Designing a minibinder for a bacterial cytokinin riboside 5'-monophosphate phosphoribohydrolase

Target sequence: MSAFAVCLFCGSRNGASPAYAGAAEDFGQGLARLGMDLVYGGGDVGLMGIAAGAAAAAGGRVTGFIPRRLLERERAKRDIARLVVTETMFERKARMIERGDAFVALPGGLGTLDEVLEVVTLRQLGYHDKPILLVDTDGYWGPFLALYGAVIRQGLAAPSASDLLAAVPDVAAALARLEAVRG

Starting 70-residue binder: MPGRSPFGFTVEEYEEYLEELRADLRRLAENYREFKEEGDEELARAAAKAYNIVARQYELYLAEYRELIQ

The two are predicted to dock like this:
């Protein structure tokens, strides 16, 4: 039986809040302790690198998906566990989404927002029914949730769109939710 | 080629990232001092923890950078 896999979206920078790095470390360690696999974009900088490194150091399985172009010139995290080389950025995203049994977002930049909205939209359209959790470290997701709520309030998404994602207050809450979902 | 294996950064990319990490460390040290002065022990602990995490990132990339430029 394959282990439960969590697809992580988060920043390639550490960010301004002193709480972000600790959240990334705690999340990676927590997944490892729960025996859950971490799936991510394969980079080794910022919060992404912290979470992947922490999971691997705690004995967890980590799978990174990195396009060949970036592998040749860039910041692929060497020897963290397993790198899966893809030919395109589109394939990278598709493989990450397919591999994950749940999606978790820590604080992140525009790429993280893009990834969150994509998995939300795919869930809305019925391509999957996997949990999508936003870890609201230091209130990072507040502005996004306000925008998301406005979309629903203005009638541009159905009221049921509120069920497509969930915000949790911290990493401990996220890990508890993931454990409950795994069953 | 001056770069390492396909998994390595260029010299310039290392230098840029190391400077970013140094800026992060300066900010976290200032956050710690401010939170301690304000008596906010929980936030001070968070800043100290983050400082240690980012310091480990810095040491890793600094070691790789030094090996690259030798």

None of these binders has been made or tested; all structures and binding effects are computed predictions.

1. Do the binder substitutions P6E, L21Y and V54N cost us anything in binding? Yes, predicted binding falls far below that of the parent sequence, our best so far and at present the starting binder. Loop residue P6 originally grazes target R73 and E74, while L21 in helix 1 and V54 in helix 2 brush target N14. The candidate cannot be placed reliably, so its new contacts are unknown, and we keep the parent.

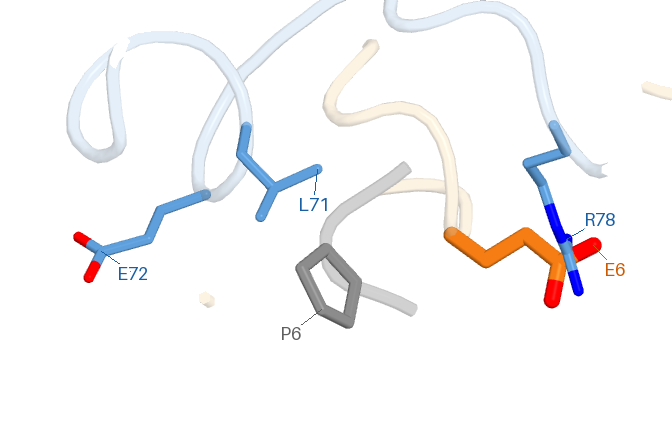
P6E on the parent's pose near target L71, E72 and R78, with the old side chain gray, the new one orange and target residues blue. Throughout, dashed lines are the polar contacts of just the one model drawn; the text counts only contacts that most of the models share.

2. How would E20T, N31H and A46I change engagement with the target? They are predicted to weaken it greatly. In the parent, helix 1 residue E20 forms a salt bridge with target R13, N31 skims target A16 and P18, and helix 2 residue A46 skims that same proline. Threonine cannot supply the salt bridge, and the larger side chains might crowd the proline, but without a dependable pose these remain guesses.

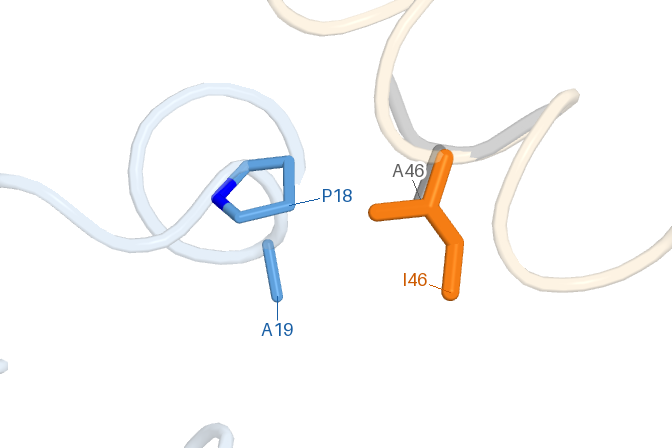
A46I on the parent's pose, beside target P18 and A19.

3. Imagine a candidate differing from the parent sequence only by P6N, L21T and L28V. How would its affinity compare? Predicted affinity is much lower. P6 and L21 make only glancing contacts in the parent, whereas L28 in helix 1 rests against target P18. A shorter valine may fail to reach that nonpolar ring, though the candidate's position is too uncertain to tell.

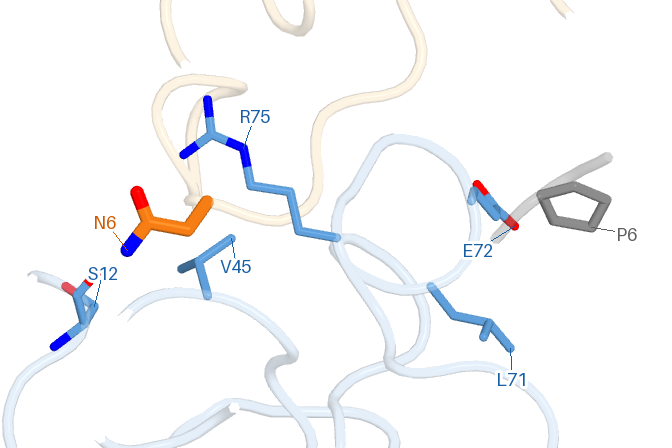
P6N on the parent's pose, with target S12, V45, L71, E72 and R75.

4. Are N31E and A50G likely to hurt the interaction? Yes, the prediction is far worse. Binder E31 grazes target A16 and P18 just as asparagine does, adding charge without a partner. In helix 2, A50 sits against target P18, while G50, lacking the methyl group, only brushes target P18 and A21. These small contact changes do not readily explain so large a drop.

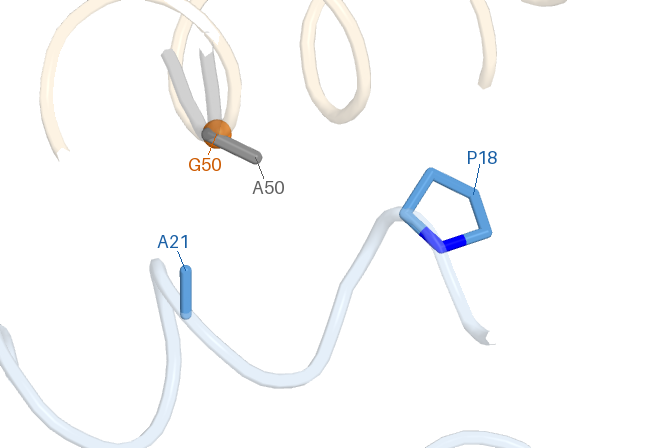
A50G beside target P18 and A21.

5. Do P6F, R27K and Q57F cost us any binding? Yes, a large loss is predicted. Besides replacing the lightly engaged P6, they remove R27 in helix 1, which hydrogen-bonds to the target G15 backbone, and Q57 in helix 2, which hydrogen-bonds to target N14 and the G46 backbone. Lysine has fewer hydrogen-bonding options than arginine, and a phenyl ring cannot replace an amide. No trustworthy pose emerges to show which change matters.

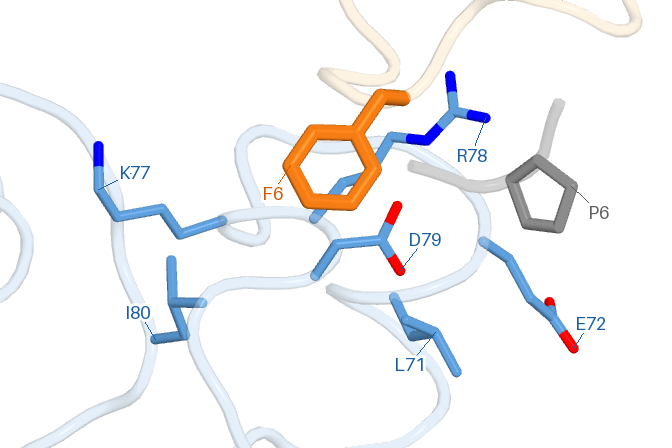
P6F on the parent's pose, with target L71, E72, K77, R78, D79 and I80.

6. How would N31Q and Y61F change engagement? They strengthen it in the prediction. Binder Q31, one carbon longer than asparagine, now hydrogen-bonds to the target A16 backbone and lies against target P18. In helix 2, F61 gives up tyrosine's hydrogen bonds to target D44 and instead nestles against target D44 and V45. Better reach and nonpolar contact could both contribute. This candidate becomes the parent sequence.

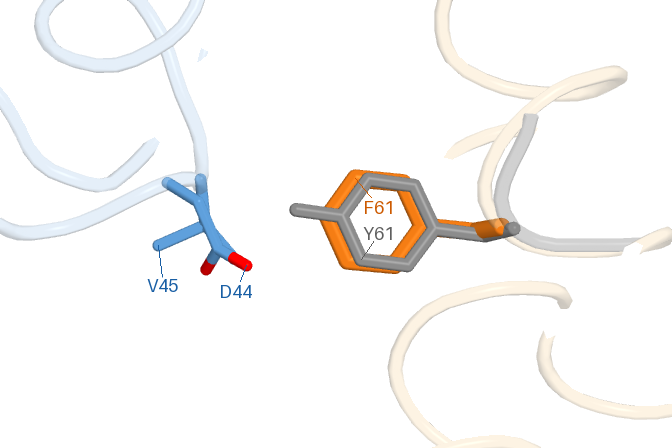
Y61F beside target D44 and V45.

7. Suppose the new parent acquires F7M, Q31D and V54K. How would its affinity compare? It is expected to be much lower. Loop residue F7 skims target R73 to R75, and V54 skims target N14 and A21. Aspartate at 31 is shorter than glutamine and normally cannot donate its hydrogen bond to the target A16 backbone. That is a plausible cost, but the candidate has no reliable pose to confirm it.

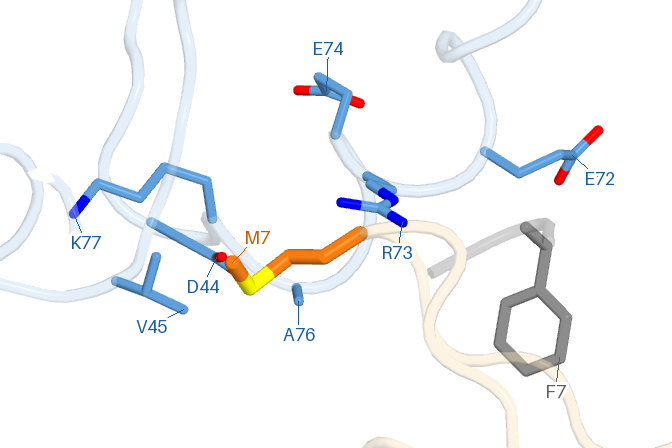
F7M on the parent's pose, with target D44, V45, E72, R73, E74, A76 and K77.

8. Would L43R, E59Q and E64R, all in helix 2, harm the interaction? No, they are predicted to help. Binder E64 places a negative charge near target D44, and R64 turns that likely repulsion into a salt bridge. Positions 43 and 59 make no lasting target contact before or after. The charge reversal is the most visible explanation, although it is not tried alone. All three substitutions enter the parent sequence.

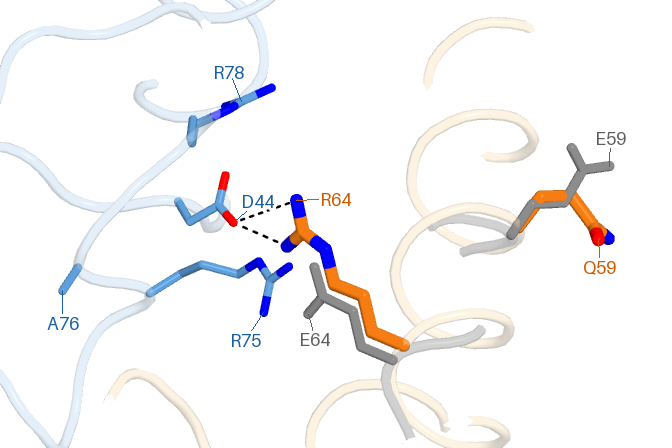
E64R and E59Q, with target D44, R75, A76 and R78.

9. Do E15R, A50G and A63R cost us anything? No, predicted binding roughly holds, and the parent stays. Positions 15 in helix 1 and 63 in helix 2 remain out of contact, while G50 again loosens the contact with target P18. So glycine is tolerated in this setting. Candidate 4's drop may reflect N31E or its different parent, unless the new arginines offset a cost here.

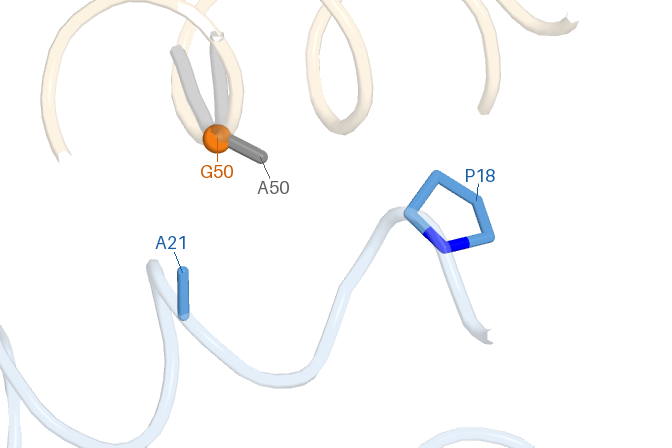
A50G with target P18 and A21.

10. How would Y17D, R27L and R56K alter engagement? The prediction is weaker engagement. In helix 1, Y17 leans on target V45 and hydrogen-bonds to the target G46 backbone, whereas D17 merely grazes the valine. Binder L27 still touches target A16 but loses arginine's hydrogen bonds to the target G15 and A16 backbone. In helix 2, K56 keeps the charge yet loses the salt bridge to target E25, suggesting that reach and shape also matter.

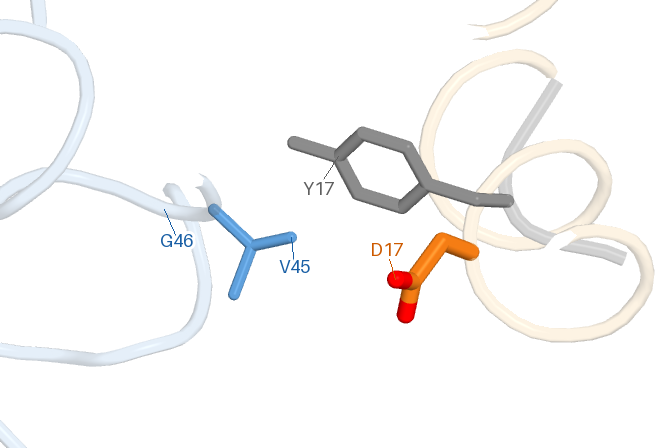
Y17D beside target V45 and G46.

11. Picture the parent sequence with P6Y, D24Y and R27V. How would its affinity compare? Predicted affinity is far lower. Binder Y6 gains contact with target V45. In helix 1, Y24 trades aspartate's hydrogen bond to target N14 for contact with that residue and bonds to the target G15 and S17 backbone, while V27 loses arginine's contacts. The binder shifts: F7 meets target G42 and I66, but R4 approaches the like-charged target R13, Q31 loses its backbone bond and F35 leaves target P18. The new contacts apparently cannot repay the disruption.

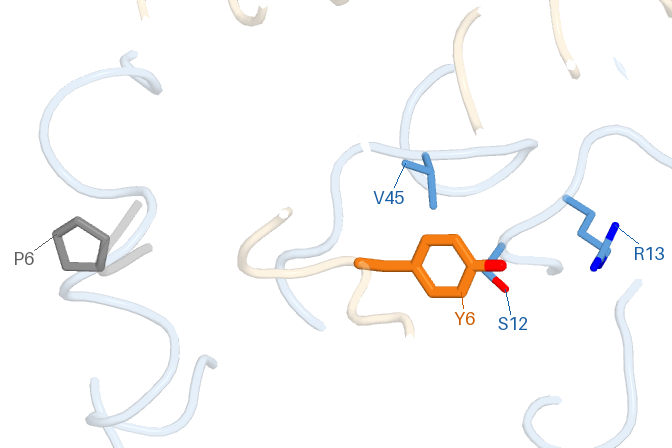
P6Y with target S12, R13 and V45, the parent overlaid on the candidate's pose.

12. Are G8Y, Y17L and F61R likely to hurt the interaction? Yes, they are predicted to weaken it. Loop residue G8 only skims target E72, whereas Y8 lies along target R78 and hydrogen-bonds to it. However, binder L17 loses tyrosine's contacts with target V45 and G46, and R61 exchanges phenylalanine's snug fit for a hydrogen bond to the target D44 backbone. Losing both rings beside target V45 may outweigh the gain in the loop.

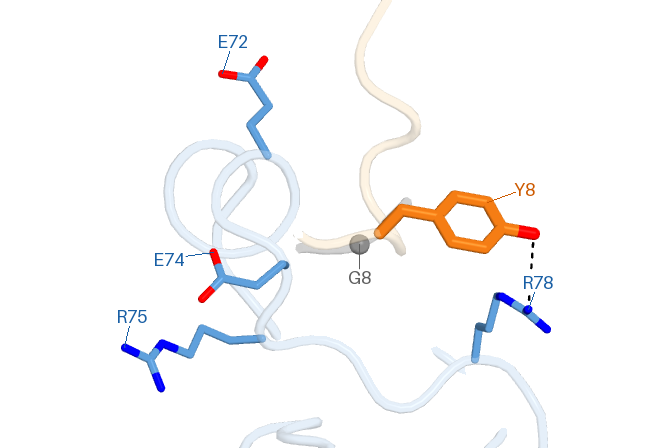
G8Y with target E72, E74, R75 and R78.

13. Is there a binding cost to F9M, E30R and E34K? No, computed binding is about the same, and we keep the parent. Loop residue F9 rests on target V45, while M9 only brushes target V45, R73 and R75. Helix 1 positions 30 and 34 stay clear of the target with either charge. The ring at 9 therefore seems replaceable, at least in this combination.

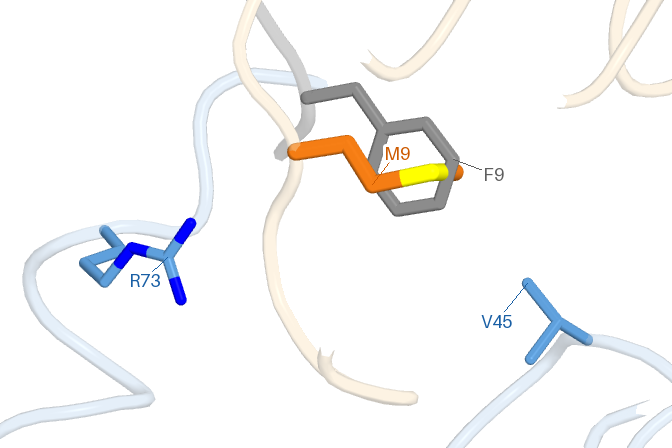
F9M beside target V45 and R73.

14. How would E37A and A63R change engagement? They leave predicted engagement essentially unchanged. Neither binder position, 37 in helix 1 or 63 in helix 2, holds a target contact before or after. Making the binder more positive seems to achieve little without a nearby partner, and neither substitution is kept.

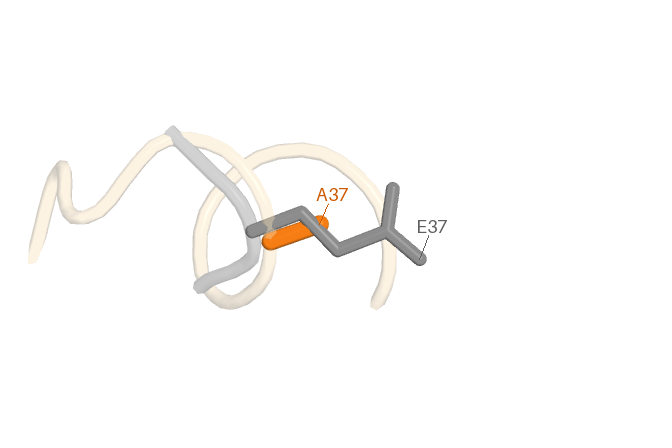
E37A, with no target residue close enough to draw.

15. Imagine only E20A and Q31A are introduced. How would affinity compare with the parent's? It is predicted to be lower. Binder A20 loses the salt bridge to target R13, and A31 no longer reaches target A16 or P18. Binder R27, though unchanged, also loses its backbone hydrogen bonds, suggesting that these helix 1 contacts support one another. A new salt bridge from binder E13 to target R73 apparently does not compensate.

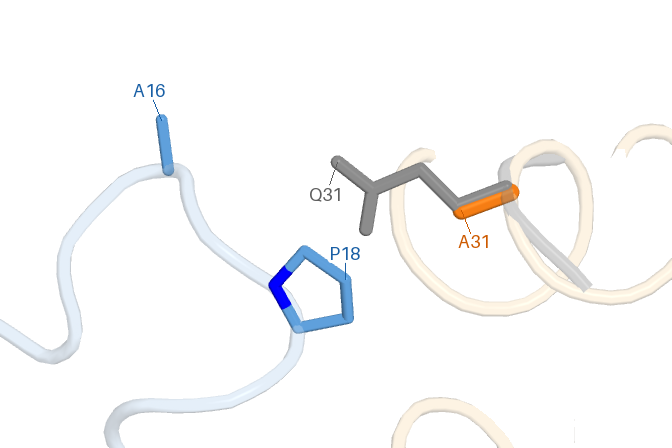
Q31A beside target A16 and P18.

16. Would E37A and N52R hurt the interaction? No, it is expected to stay about the same, so the parent stands. Binder position 37 again touches nothing on the target, and position 52 in helix 2 finds no persistent partner as either asparagine or arginine.

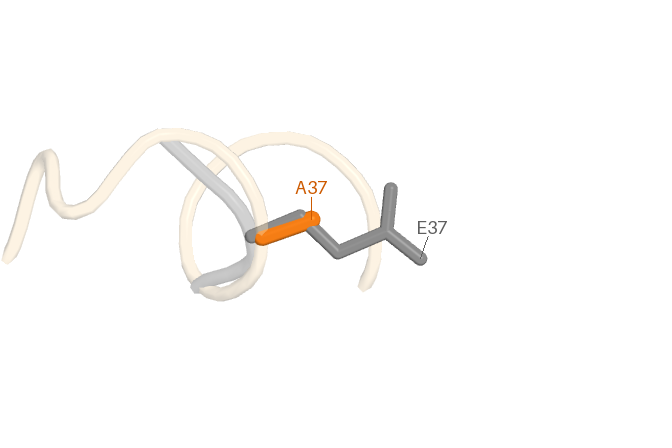
E37A, shown without target residues because none lies nearby.

The best design is candidate 8, carrying N31Q, L43R, E59Q, Y61F and E64R. It is predicted to bind far better than the starting binder, with a confidently modelled interface.

Final sequence: MPGRSPFGFTVEEYEEYLEELRADLRRLAEQYREFKEEGDEERARAAAKAYNIVARQYQLFLARYRELIQ

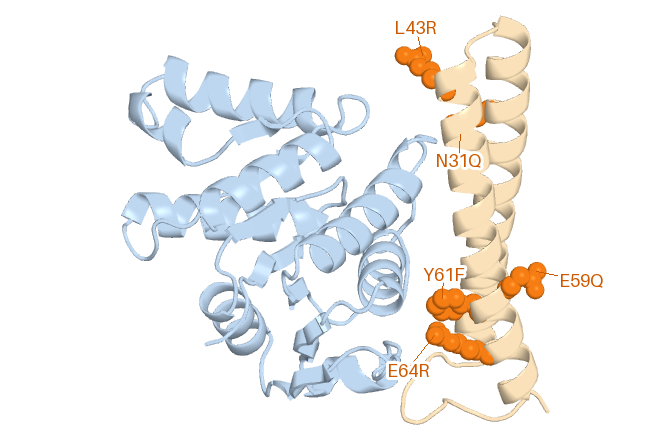
The final complex, with the target pale blue, the binder pale orange and substituted side chains as orange spheres.

What does this target want? Along its loop from R13 to P18, the predictions favor well-placed polar side chains: acidic binder E20 for target R13, binder D24 for target N14, and long hydrogen-bond donors, binder R27 and Q31, for the backbone. Binder L28, F35 and A50 provide nonpolar cover for target P18.

Around target D44 to G46, they favor aromatic binder Y17 and F61, the amide of Q57, and a positive R64 opposite the target's aspartate. Binder R56 pairs with target E25. Binder K49 pairs with target D26, and I53 fits against target A21, E25 and I50, though neither position is varied.

The predictions discourage shortening binder residues 17, 20, 27 or 31, placing an acid at 31 or 64, and adding bulk that displaces the binder. Charge added away from the interface shows no clear benefit of its own. Because every candidate combines substitutions, these preferences for individual positions remain inferences.